Side-chain swaps in a minibinder for a probable chorismate pyruvate-lyase

The target is a probable chorismate pyruvate-lyase from a Methylococcaceae bacterium: MPQSYLFKRDPQWIAPISIRYKTLPDTLQSWLHENNSLTQRLRREWGEVRVQVLFEGWRVPFLSEQKKLTLPQKRLCLVREVLLYGNNVPLILARTVIPRATLNATHGHLGRLGTRPLGEILFSSPSLARQWLAISYVVPYCLKAPQMAFPTAMPTPLWGRCTRYSLQHQPILVSEFFLPNLIQT

The starting binder is: MMTYEEMKEAQSEVLAGLIEHLNWEAAKKPSGKLSKEEVEFISQPYLNVVDQIYEEYKEDQAAQ

However plausible they seem, all structures and binding effects here are computed, not measured.

Is the binder expected to keep, gain or lose binding with H to T at position 21 and N to Q at position 48? In the parent, the best design so far, H21 rests against the target's P155, T156 and P157, and N48 hydrogen-bonds to its Y137. The mutant is likely to lose binding. T21 only grazes the target's P155, Q48 only grazes its Q12, and the binder shifts. Either swap could be responsible, and neither is kept.

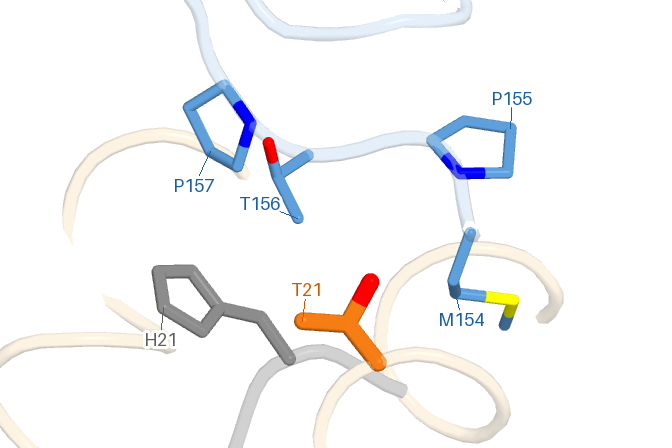
H to T at binder position 21 near target P155, T156 and P157, with the old side chain gray, the new one orange and target residues blue. Each close-up shows one of several predicted models, with close polar atoms joined by dashes; the discussion ignores those that don't recur across predictions.

Would E to L at position 59, where the second helix just brushes the target's L63, give a firmer hold? No, the predicted hold is about as firm as before. Leucine makes equally little contact, so this position probably lies too far out to matter much. The parent stays.

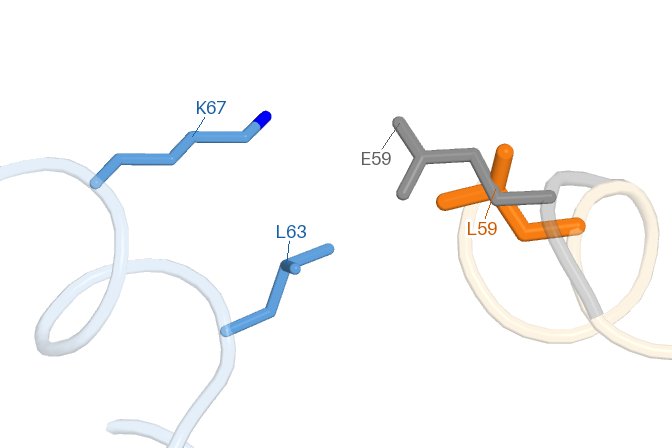
E to L at binder position 59, with target L63 and K67.

Does the binder gain or lose affinity with V to F at position 49, which sits against the target's Q12 and V139? It loses a great deal of predicted affinity. The ring reaches the target's R9, V139, Y141 and C142, but the backbone hydrogen bond from binder P45 to target Y137 disappears, as do first-helix contacts with target P155. Phenylalanine seems too bulky to let its neighbors settle, and valine stays.

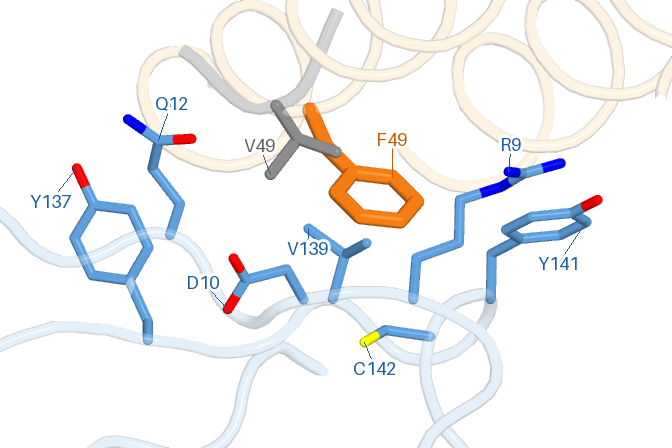
V to F at binder position 49, with target residues including R9, V139, Y141 and C142.

What is expected of P to K at position 45? The proline lies against the target's Y137 and W159, and its backbone hydrogen-bonds to Y137. Binding is likely to weaken. Lysine keeps both interactions with Y137 but loses W159, suggesting that a flexible, charged side chain covers this aromatic patch poorly. The swap is dropped.

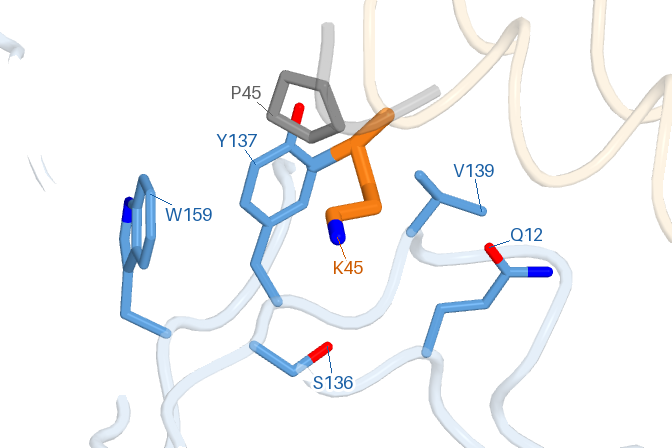
P to K at binder position 45, with target residues including Y137 and W159.

Would the binder hold more firmly with W to F at position 24 and Y to M at position 46? W24 contacts the target's P155 and T156, while Y46 meets its V139, P140 and P157 and hydrogen-bonds to the P155 backbone. No, the predicted hold is far weaker. No reliable bound arrangement emerges, so neither swap can be singled out, and both are discarded.

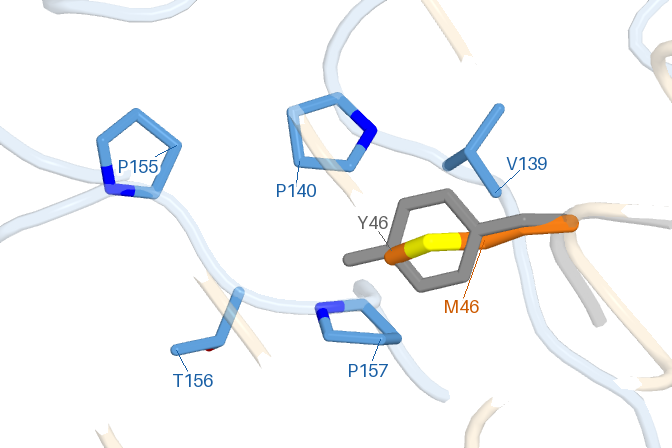
Y to M at binder position 46, with target V139, P140, P155, T156 and P157.

Does affinity rise or fall with Q to K at position 52, where glutamine hydrogen-bonds to the target's Q12? Predicted affinity rises. Lysine trades that bond for a salt bridge with the target's D10. The pairing may help, although it does not establish that positive charge is the cause. This mutant becomes the parent.

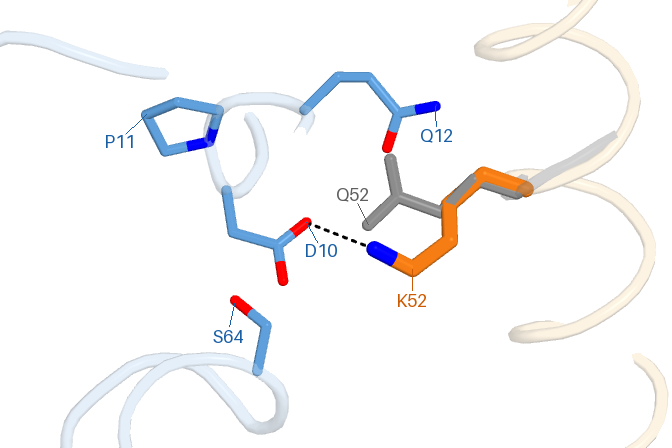
Q to K at binder position 52, with target D10, P11, Q12 and S64.

Is binding kept, gained or lost with N to M at position 48, replacing the amide that hydrogen-bonds to the target's Y137? Some binding is likely to be lost. Methionine leans on Y137 but cannot replace that bond, and the backbone bond from binder P45 to the same residue also goes. Nonpolar contact appears a poor substitute here, so asparagine stays.

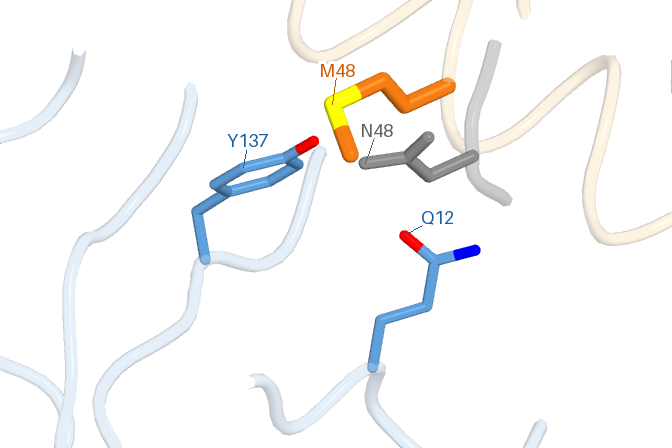
N to M at binder position 48, with target Q12 and Y137.

Would P to L at position 45, against the target's Y137 and W159, tighten the hold? Yes, the hold is predicted to be firmer. Leucine preserves both contacts and the backbone hydrogen bond, and binder F41 now reaches W159 too. A branched hydrocarbon probably suits the two aromatic rings, and it may favor the helix more than proline does. The new parent carries L45 and K52.

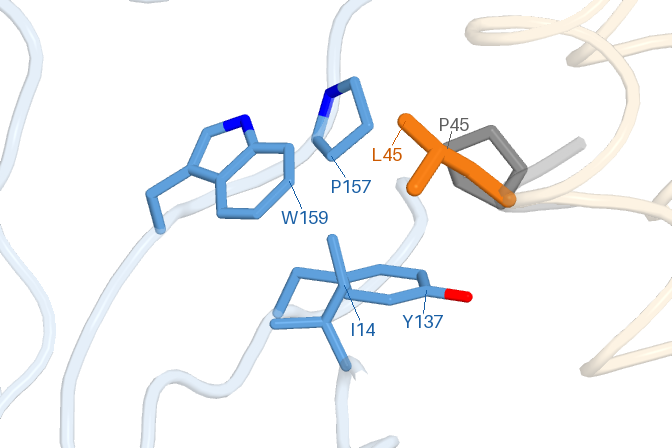
P to L at binder position 45, with target I14, Y137, P157 and W159.

Does N to Q at position 48, by itself, gain or lose affinity? In this parent, N48 hydrogen-bonds to the target's Y137 and has a backbone hydrogen bond with its Q12. Predicted affinity falls sharply. Glutamine merely rests against Q12, the binder shifts, and L45 loses its backbone bond to target Y137. One extra methylene apparently puts the amide out of register. The swap is dropped.

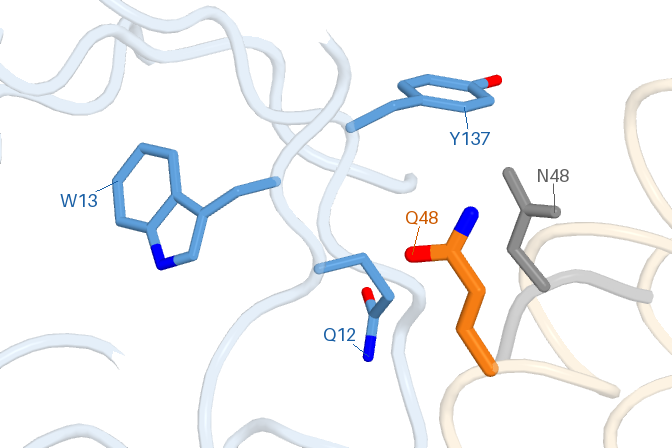
N to Q at binder position 48, with target Q12, W13 and Y137.

How is binding expected to respond to Y to F at position 46 with I to V at position 53? Y46 contacts the target's V139, P140 and P157, and I53 its R9. It is likely to weaken. Both new residues keep those partners, though binder W24 loses target P155. The missing hydroxyl or the smaller side chain at 53 could matter, but the contacts do not settle it. Neither swap is kept.

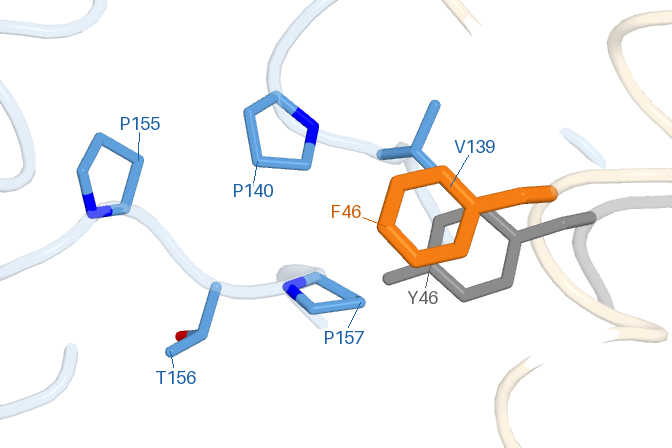
Y to F at binder position 46, with target V139, P140, P155, T156 and P157.

Would the grip be firmer with A to F at position 10 and F to V at position 41? A10 sits against the target's Y141, and F41 against its Y21, T23 and W159. No, the modelled grip is much looser. F10 meets the target's R9 instead, V41 finds no lasting partner, and the binder moves. Crowding at one site, a gap at the other, or both could explain this. The parent stands.

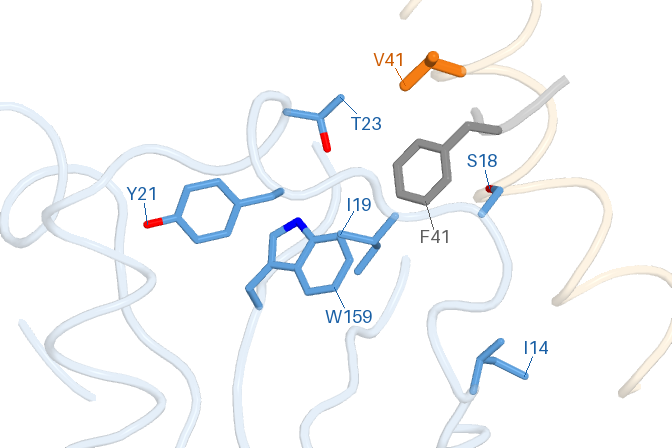
F to V at binder position 41, with target residues including Y21, T23 and W159.

Is affinity gained or lost with V to L at position 14 and N to R at position 48? V14 touches the target's Y141, and N48 bonds with its Q12 and Y137. Neither; predicted affinity is about unchanged. L14 still touches Y141, while R48 hydrogen-bonds to the backbone of target W13. That bond may make up for those lost, or leucine may offset a cost of arginine. The pair is not carried forward.

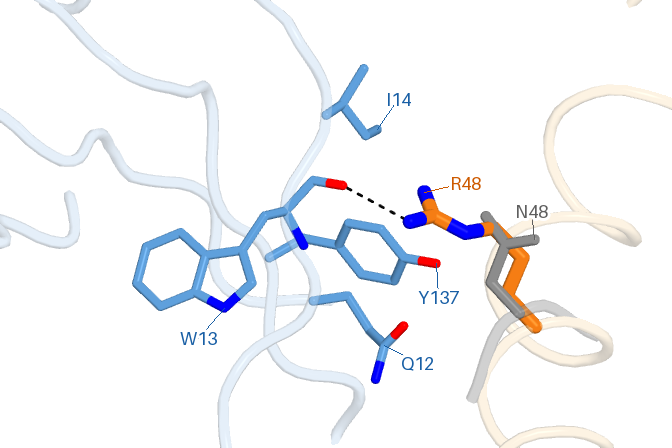
N to R at binder position 48, with target Q12, W13, I14 and Y137.

Should we expect binding to hold, rise or fall with E to A at position 20 and W to Y at position 24? E20 skims the target's P155, and W24 lies along its M154, P155 and T156. Binding is likely to rise. The contacts stay essentially the same and do not explain the gain. Alanine favors helices and tyrosine retains an aromatic face, but neither can be credited alone. Both join the parent.

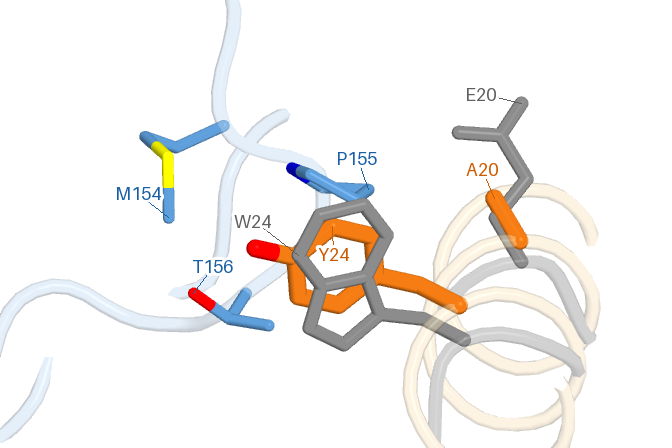
W to Y at binder position 24 and E to A at position 20, with target M154, P155 and T156.

With L to N at position 45, where leucine covers the target's Y137 and W159, would the binder hold more firmly? No, far less firmly by prediction. The mutant has no dependable placement on the target. Short, polar asparagine is probably a poor match for these rings, consistent with lysine faring worse than proline and leucine better. L45 stays.

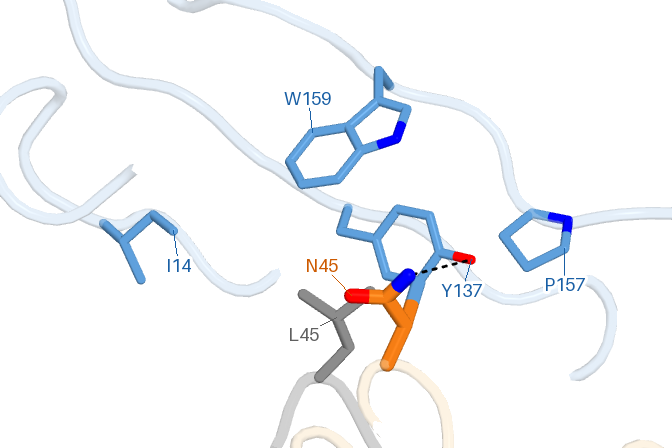
L to N at binder position 45, with target I14, Y137, P157 and W159.

Does Y to L at position 46, which spans the target's V139, P140 and P157, gain or lose affinity? It loses much of its predicted affinity. Leucine reaches only V139. Prolines often stack well against aromatic rings, and a shorter aliphatic side chain seems unable to supply that surface. The parent is unchanged.

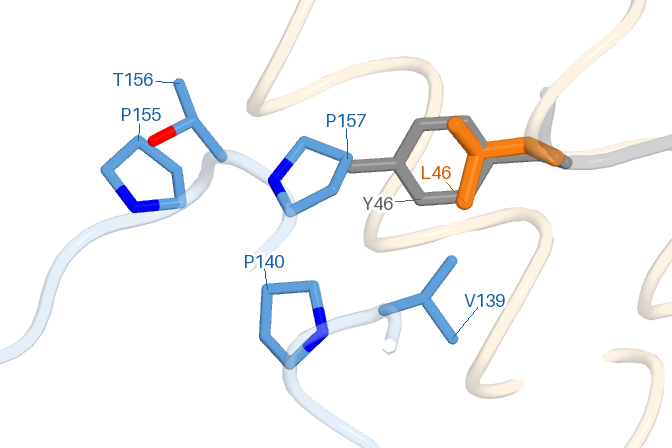
Y to L at binder position 46, with target V139, P140, P155, T156 and P157.

What is expected of Y to I at position 46, facing those same three target residues? A large loss of binding is likely. Isoleucine scarcely meets the target's V139, and binder N48 loses its hydrogen bond to target Y137. Hydrophobicity alone appears insufficient without the ring's reach and shape, so tyrosine stays.

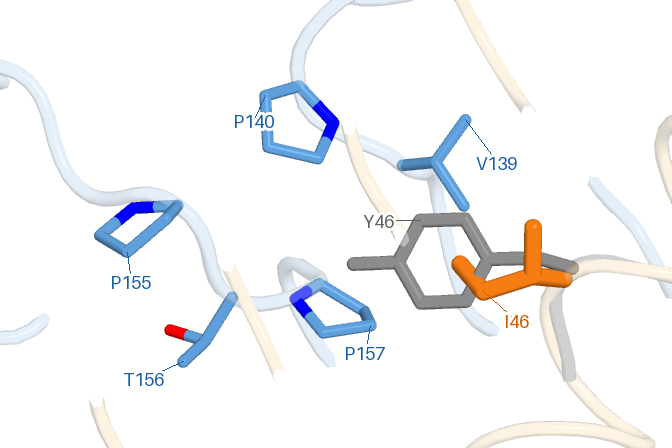
Y to I at binder position 46, with target V139, P140, P155, T156 and P157.

Would K to E at position 52, where lysine forms a salt bridge with the target's D10, make the hold firmer? No, it is predicted to be about as firm as before. Glutamate hydrogen-bonds to the target's Q12, as the original glutamine did. The salt bridge therefore looks dispensable, and the contacts do not fully explain lysine's earlier advantage. K52 is retained.

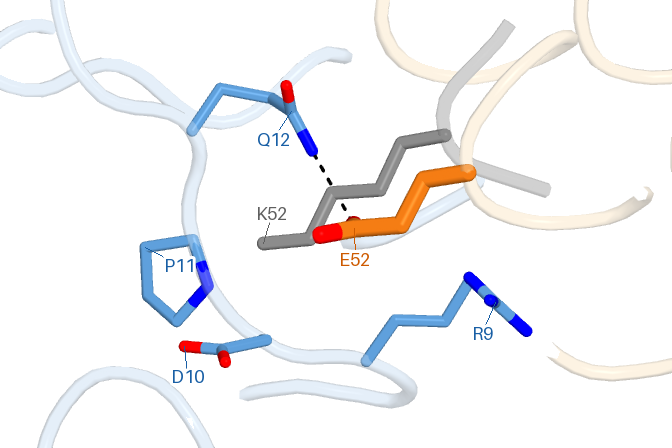
K to E at binder position 52, with target R9, D10, P11 and Q12.

The best design overall carries E to A at position 20, W to Y at 24, P to L at 45 and Q to K at 52. It has a confidently modelled interface and is predicted to bind far better than the start: MMTYEEMKEAQSEVLAGLIAHLNYEAAKKPSGKLSKEEVEFISQLYLNVVDKIYEEYKEDQAAQ

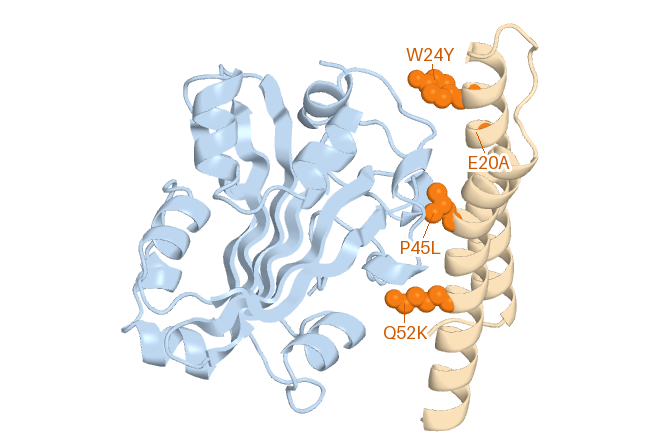
The final complex, with the target pale blue, the binder pale orange and side chains that differ from the start as orange spheres.

What does this target want from a binder? The predictions favor a largely nonpolar core on the second helix: leucine at 45 against the target's Y137 and W159, tyrosine at 46 across its V139, P140 and P157, and compact valine at 49. Binder F41 extends this core to target T23 and W159, though it is tested only in a pair. Asparagine at 48 bonds to target Y137, and arginine is tolerated there alongside L14.

On the first helix, the favored design places A10, E13 and V14 against the target's Y141, and H21 and Y24 along its M154 to P157 loop, with alanine at 20. Toward the end of the second helix, I53 and E56 meet the target's R9, position 52 accepts either lysine or glutamate, and position 59 seems to matter little.

The predictions argue against lysine or asparagine at 45, aliphatic replacements at 46, glutamine or methionine at 48, and a bulky ring at 49.